A nanobody against a Verrucomicrobiota NYN domain

The target, an NYN domain-containing protein from unclassified Verrucomicrobiota: MRYEAAHLLVDGYSIIYAWPPLRAALRRNLEGARDRLVAALTPIQDATGIRVTIVFDSRHGSRVSAGELPAGVDVVFTRKGMTADGWIERVVARAGTPAQFLAATNDHAEATMVRSLGGQVITAEELQDWLESETDAVRRTVVRLRENDHERFLRGDG

The starting nanobody: EVQLVESGGGLVQAGGSLRLSCAASGSTSSIITRRWYRQAPGKQRELVASINSRGRTYYVDSVKGRFTISRDNAENTLYLQMNSLKPEDTAVYYCWDLDGESNEPAYWGQGTQVTVSS

Structure prediction before any mutation:
Amino acid sequence: MRYEAAHLLVDGYSIIYAWPPLRAALRRNLEGARDRLVAALTPIQDATGIRVTIVFDSRHGSRVSAGELPAGVDVVFTRKGMTADGWIERVVARAGTPAQFLAATNDHAEATMVRSLGGQVITAEELQDWLESETDAVRRTVVRLRENDHERFLRGDG
Amino acid sequence: EVQLVESGGGLVQAGGSLRLSCAASGSTSSIITRRWYRQAPGKQRELVASINSRGRTYYVDSVKGRFTISRDNAENTLYLQMNSLKPEDTAVYYCWDLDGESNEPAYWGQGTQVTVSS
């Protein structure tokens, strides 16, 4: 496991703006961009068991159109007047073990404050690298299984 | 509940200085982070500086070395010392407080105008 954390806290719009496909989707449909982010982050929970909370400011609506979220994946919309980075900072500040939290953001102010409280931080680029690494591991396993099946089939079914 | 009142804004020449104050009243003992934001006409509100309960500070690049955030816990007052002011610093400045014990939204002041003339 690349990161030692129990809970990934994601500054949702910070990540959406940092990932070109999601930023492009935002121009068409804000709810759709949020849905795509939720879907993109689900493999982390599946692969690692780390709880995922994706935090959005509520300035532009408060819906995700995906149905029920998987266990261990949550979406939070902050109340009016609360920023996503403020919400994340409060969670880390209240924790008995702040190091359990990994905050995903490109906002330098947010990163500075989370670290000062004892929490961990990754950038949007580091998060993307982590997702690709977890996705590649799953894909390699599926390819290996398919190659083994082809070898059995070609050998006349040993 | 917390009420925030900014003061100390005004008109100043470029190169000059101002000190902004934000007096907090009400249930302030659990405030964990205090910030200054600013909003220029036609622009989005932006972070200027932040200070948390452990004394850690952050400044946006455009004000580093010129602005200093500080807090006086005994007086429940947040300060922003603004030196070497530029016309680009012209904005309404807002203070912002985050309560660590409440689930309420963060608190905002009503703002104080700073105008820097060339």

The site is mostly helical. One stretch of the target presents acidic D85 and E89 alongside basic R90 and R94, and another runs from H108 through T112 and M113 to S116 and L117. A loop from R79 to T83 borders them. The nanobody's CDR1 meets the acids, CDR2 lies against the second stretch, and CDR3 reaches the arginines and the loop. Both chains are numbered sequentially, without an antibody numbering scheme.

All structures and binding outcomes here are computed, not measured. Each step edits the template, the best design so far, and is compared with it.

The first step combines Y58→L in CDR2 with E101→Y in CDR3. Y58 rests on the target's H108, A109 and T112, while the backbone of E101 hydrogen-bonds to target R94. After these edits, the predicted affinity is lower. The variant has no reliable pose, and either the lost ring or the lost negative charge could be responsible.

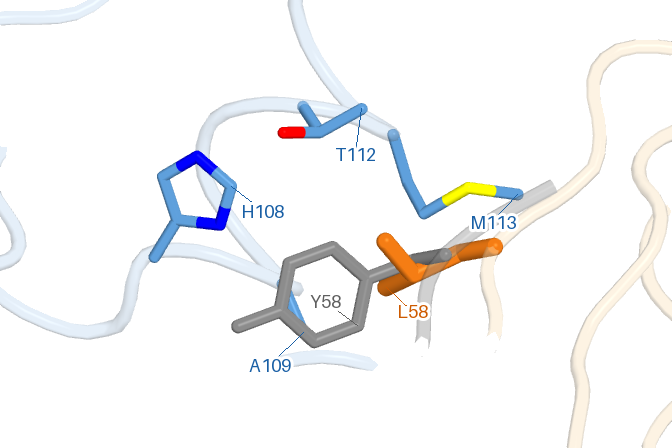
Y58→L near target H108, A109 and T112, with the old side chain gray, the new one orange and target residues blue. In every panel, a dashed line is a polar contact in that particular model; the description keeps to bonds found in a majority of the models.

Next is G100→L in CDR3, where glycine bonds through its backbone to target R94. The variant is predicted to bind more loosely, and its position on the target is uncertain. A branched, purely nonpolar side chain may be ill suited to this charged neighborhood.

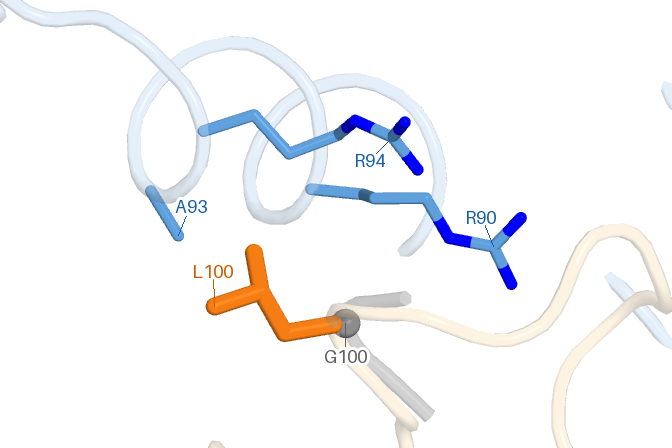
G100→L beside target R90, A93 and R94.

N52→H alters a CDR2 asparagine that lies against target M113 and hydrogen-bonds to S116. In the prediction, this variant behaves as a severely compromised binder. No clear pose emerges. Histidine can also form hydrogen bonds, but its larger ring probably cannot match the amide's fit between these residues.

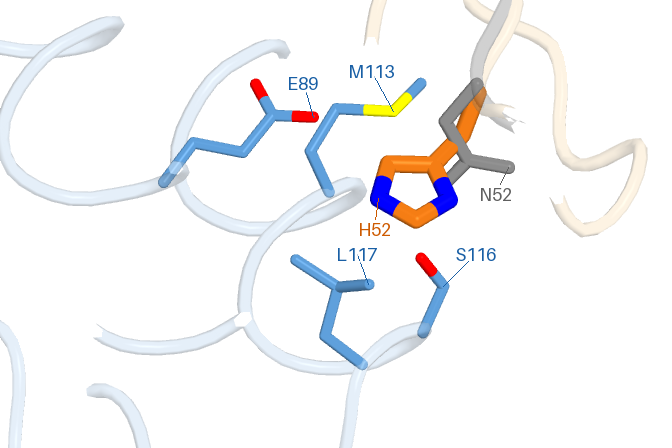
N52→H overlaid on the template's pose, near target M113 and S116.

S50→H replaces a CDR2 serine that only grazes target M113. Judged against the template, it confers greatly diminished predicted binding. The complex is poorly defined, perhaps because there is no room for a ring here. A residue that makes little contact may still need to be small.

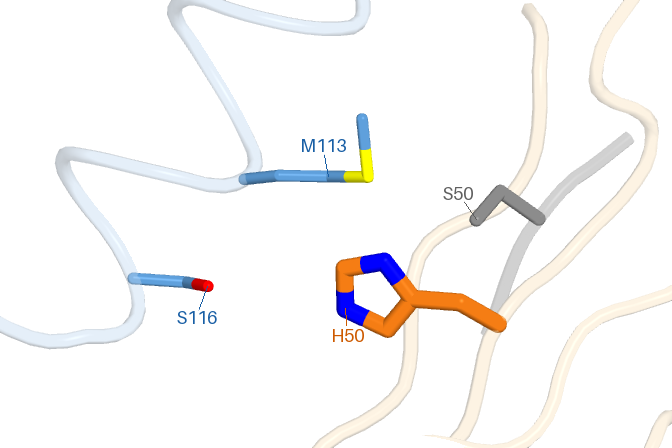
S50→H with target M113 and S116.

The next step pairs Y58→D with P105→T. The tyrosine covers target H108, A109 and T112, and the CDR3 proline sits against R79, K80 and G81 in the target's loop. The computed result is much poorer binding, with no dependable pose. Aspartate puts a charge in place of a packing surface and threonine loosens the backbone, but their effects cannot be separated.

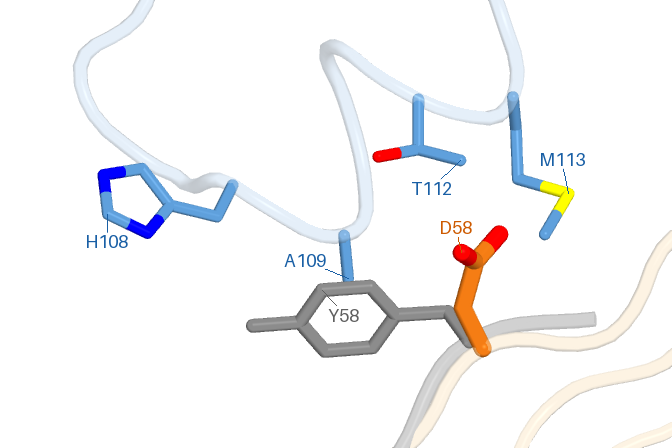
Y58→D overlaid on the template's pose, by target H108, A109 and T112.

A106→V enlarges a CDR3 alanine that just brushes target G81 and M82. After this edit the predicted affinity is higher, and the variant becomes the template. Valine packs against both residues, its extra methyl groups apparently filling space that alanine leaves open. Binder I32 gains contact with target A93, and P105 with M82. CDR3 also rearranges its backbone bonds: G100 gains one to R90, while E101 and S102 lose theirs to R94, and E104 its bond to R90.

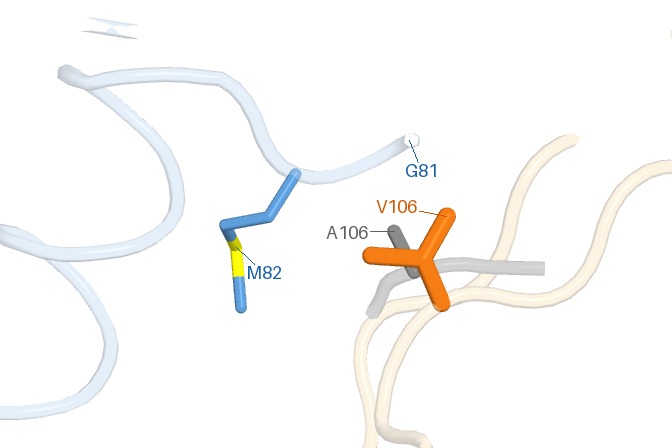
A106→V next to target G81 and M82.

Y58→N changes the tyrosine alone, at its seat on target H108, A109 and T112. The variant is expected to bind far more loosely and cannot be placed with confidence. With no second edit involved, the loss belongs to this position. Leucine, aspartate and asparagine all lack a broad aromatic face, which is probably what this helix surface favors.

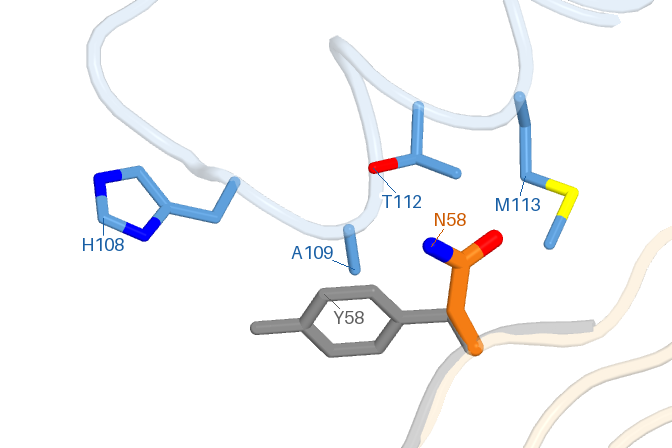
Y58→N overlaid on the template's pose, near target H108, A109 and T112.

D99→Y edits a CDR3 residue whose contact is a backbone hydrogen bond to target R90. The variant behaves as a greatly improved binder in the prediction and is carried forward. Tyrosine keeps that bond and adds no contact of its own. The backbones of binder E101 and E104 now bond to R90, while G100 loses that bond and P105 slips away from target M82 and R90. These exchanges do not clearly explain so large a gain, and the edit may act through the shape of the loop.

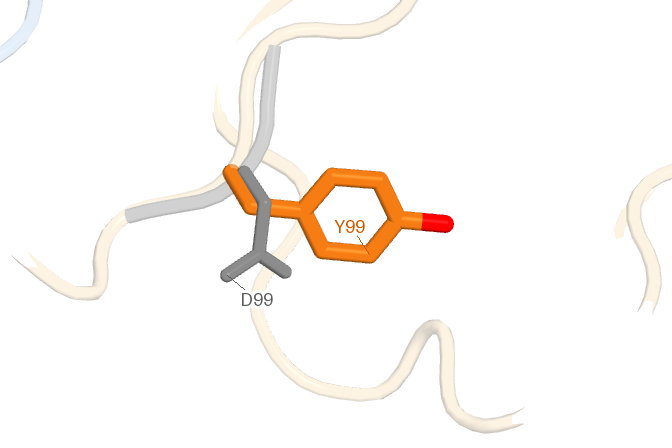
D99→Y, with no target residue close enough to be drawn.

R54→Y replaces a CDR2 arginine that hydrogen-bonds to the backbone of target S116 and leans on L117. Against the template, it confers sharply diminished predicted binding, and no convincing pose is found. A stiff ring probably cannot reach the target backbone as the long, flexible arginine does.

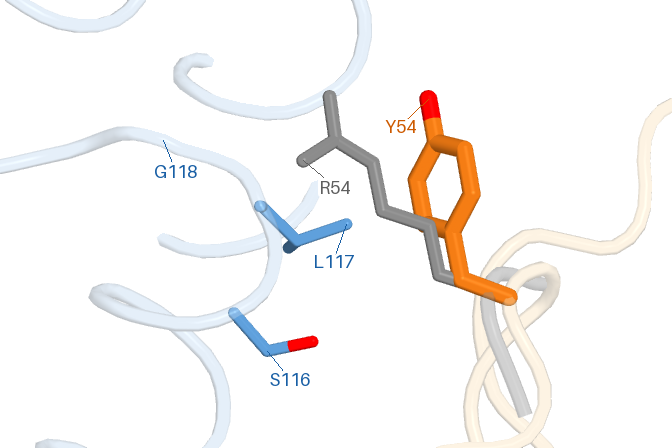
R54→Y overlaid on the template's pose, beside target S116, L117 and G118.

G100→F returns to the glycine whose backbone bonds to target R94. The predicted outcome is much poorer binding, with the pose unresolved. As with leucine, a bulky hydrophobic group seems unwelcome beside the target's arginines.

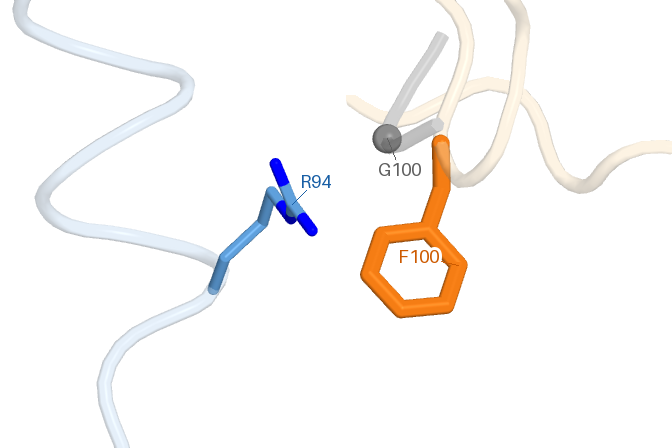
G100→F overlaid on the template's pose, near target R94.

R56→S and G100→K are made together. In CDR2, R56 stretches over target T112, M113 and S116, while G100 still has its backbone bond to R94. After these edits the predicted affinity is higher, and both enter the template. S56 trades the arginine's packing for a hydrogen bond to S116. K100 lies along R94 and bonds through its backbone to both R90 and R94. Position 100 can therefore hold a side chain, perhaps because lysine is slender and can turn its charged tip toward water.

Elsewhere, binder E101 forms a salt bridge with target R94, R35 bonds to T83, and W96 bonds to the backbone of G81. E101 and E104 give up their backbone bonds to R90. Neither edit is tested alone, so the credit belongs to the pair.

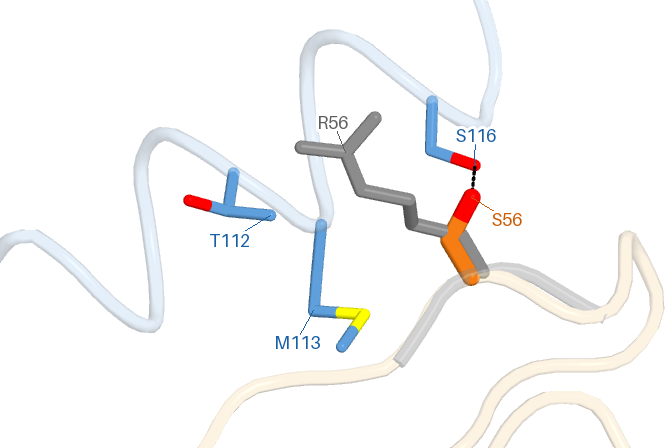
R56→S with target T112, M113 and S116.

R35→V changes a CDR1 arginine that forms salt bridges with target D85 and E89 and a hydrogen bond with T83. The variant is predicted to bind far more loosely and has no settled pose. Short, uncharged valine can supply none of these interactions, which probably leaves the acidic patch without a counter-charge.

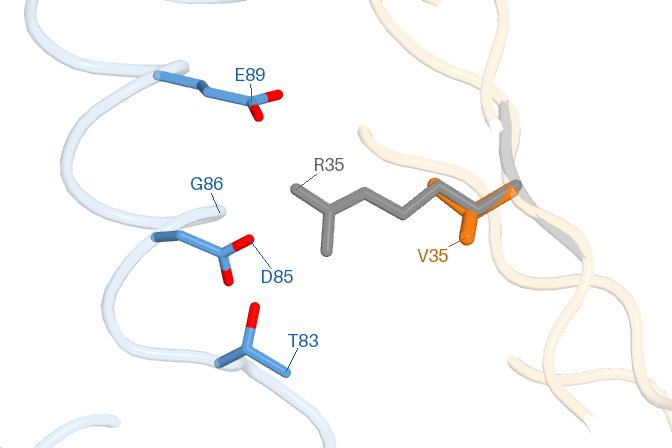
R35→V overlaid on the template's pose, facing target T83, D85 and E89.

R54→Y is now made on the newer template, where the arginine bonds to the backbone of target S116. The variant behaves as a compromised binder in the prediction, though the drop is smaller than before. This time tyrosine settles against S116 and L117, but the backbone bond is gone, as is the bond from binder R35 to target T83. Ring packing appears to be an inadequate substitute for the arginine's polar contact.

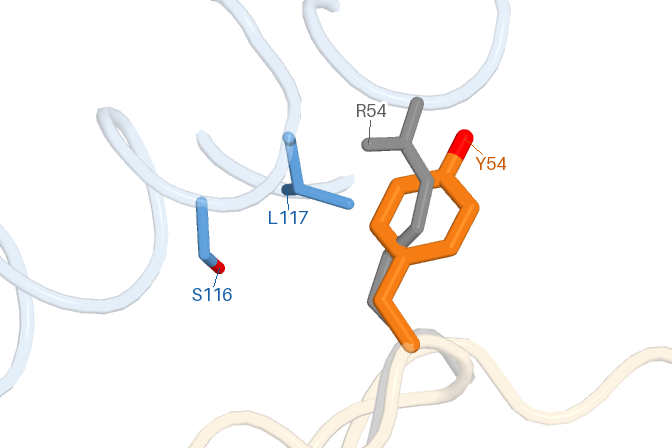
R54→Y beside target S116 and L117.

T33→N edits the CDR1 threonine that hydrogen-bonds to target E89. Judged against the template, it confers greatly diminished predicted binding. Asparagine still bonds to E89, and only the link from binder R35 to target T83 disappears. The contacts leave the size of the loss unexplained, although threonine's compact, branched shape may matter.

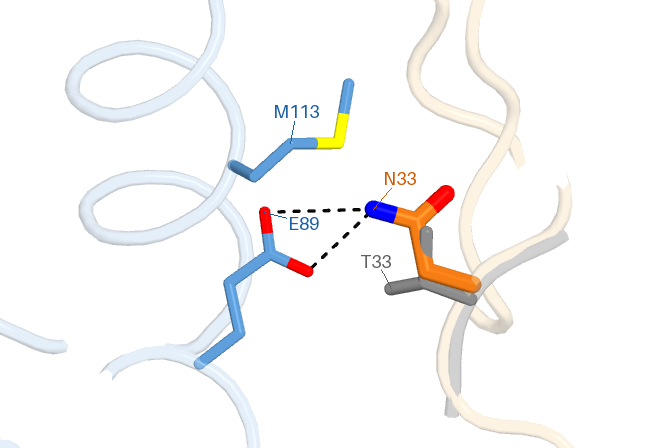
T33→N near target E89 and M113.

T33→R places an arginine at the same position, again replacing the threonine bonded to target E89. The computed outcome is much poorer binding, with no trustworthy pose. A positive charge might seem to suit the nearby acids, but binder R35 already pairs with them. Together with the asparagine result, this suggests a space that fits threonine and nothing longer.

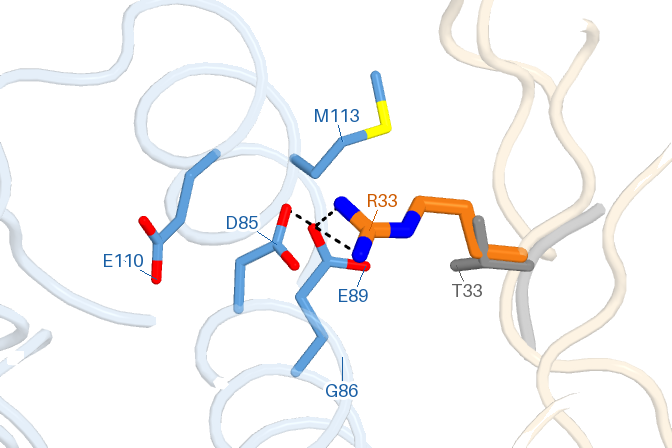
T33→R among target D85, E89, E110 and M113.

The next step joins R35→H with T57→Q. R35 engages target T83, D85 and E89, whereas T57 in CDR2 scarcely reaches T112 and M113. After these edits the predicted affinity is far lower. The nanobody adopts a different pose, with H35 against target H7 and Q57 just skimming target R51. Histidine is shorter than arginine and mostly neutral, so lost salt bridges are a plausible cause, as with valine. A contribution from Q57 cannot be excluded.

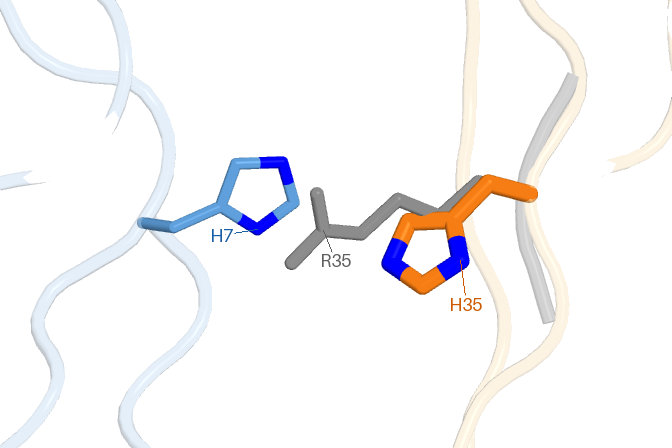
R35→H near target H7, with the old binder overlaid on the new pose.

T57→W alone changes the threonine at the fringe of target T112 and M113. The variant is predicted to bind about as well as the template, which is retained. Tryptophan makes just as little contact, so its bulk probably points away from the interface. The bond from binder R35 to target T83 is lost here too, suggesting that this bond alone does not account for the earlier declines.

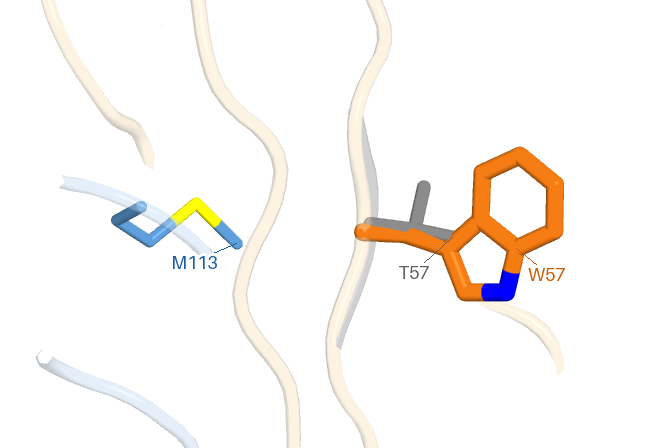
T57→W near target M113.

P105→V replaces the proline, which in this template rests on target M82 and R90. The variant behaves as a severely compromised binder in the prediction, and its pose is indeterminate. Valine is similar in size and also nonpolar, so the likely loss is proline's ring, which restrains the CDR3 backbone. The earlier variant containing threonine here fits that reading.

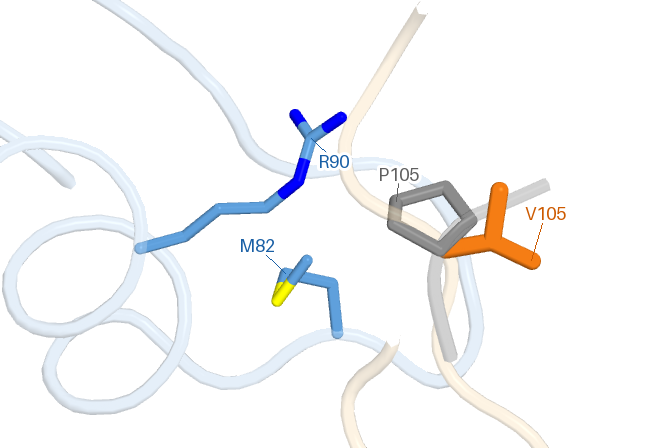
P105→V overlaid on the template's pose, by target M82 and R90.

The best design overall carries A106→V, D99→Y, R56→S and G100→K. It is predicted to bind far better than the starting nanobody, with a confidently modelled interface.

Its sequence: EVQLVESGGGLVQAGGSLRLSCAASGSTSSIITRRWYRQAPGKQRELVASINSRGSTYYVDSVKGRFTISRDNAENTLYLQMNSLKPEDTAVYYCWDLYKESNEPVYWGQGTQVTVSS

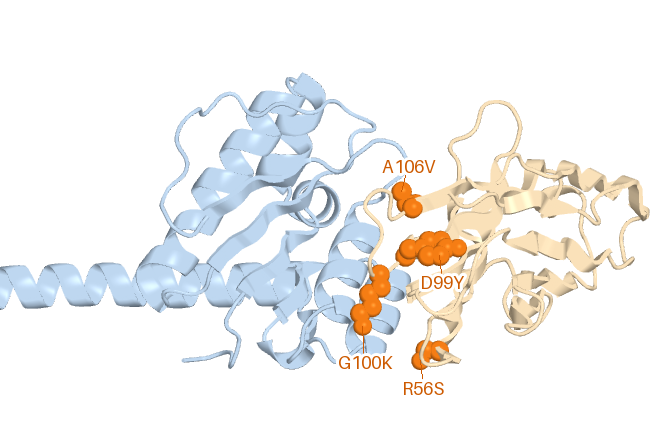
The final complex, with the target pale blue, the binder pale orange and the side chains that differ from the start as orange spheres.

At the target's acidic patch, the predictions favor a long positive side chain at binder position 35, bridging D85 and E89, with a compact threonine at 33. Along the target's H108 to L117 stretch, they favor an aromatic tyrosine at 58, a small residue at 50, and hydrogen bonds to S116 from asparagine at 52 and arginine at 54. Serine at 56 joins them, though it is supported only together with lysine at 100. Position 57 tolerates bulk without benefit.

In CDR3, the predictions favor backbone bonds to target R90 and R94, tyrosine at 99, proline at 105, and valine at 106 against target G81 and M82. In the final model, binder E101 and E104 also pair with target R94 and R79, while I32, L98 and W108 add packing that no edit tests. The changes to avoid are bulky hydrophobic groups at 100, rings at 50, 52 and 54, longer side chains at 33, and removal of the charge at 35, the aromatic face at 58 or the proline at 105.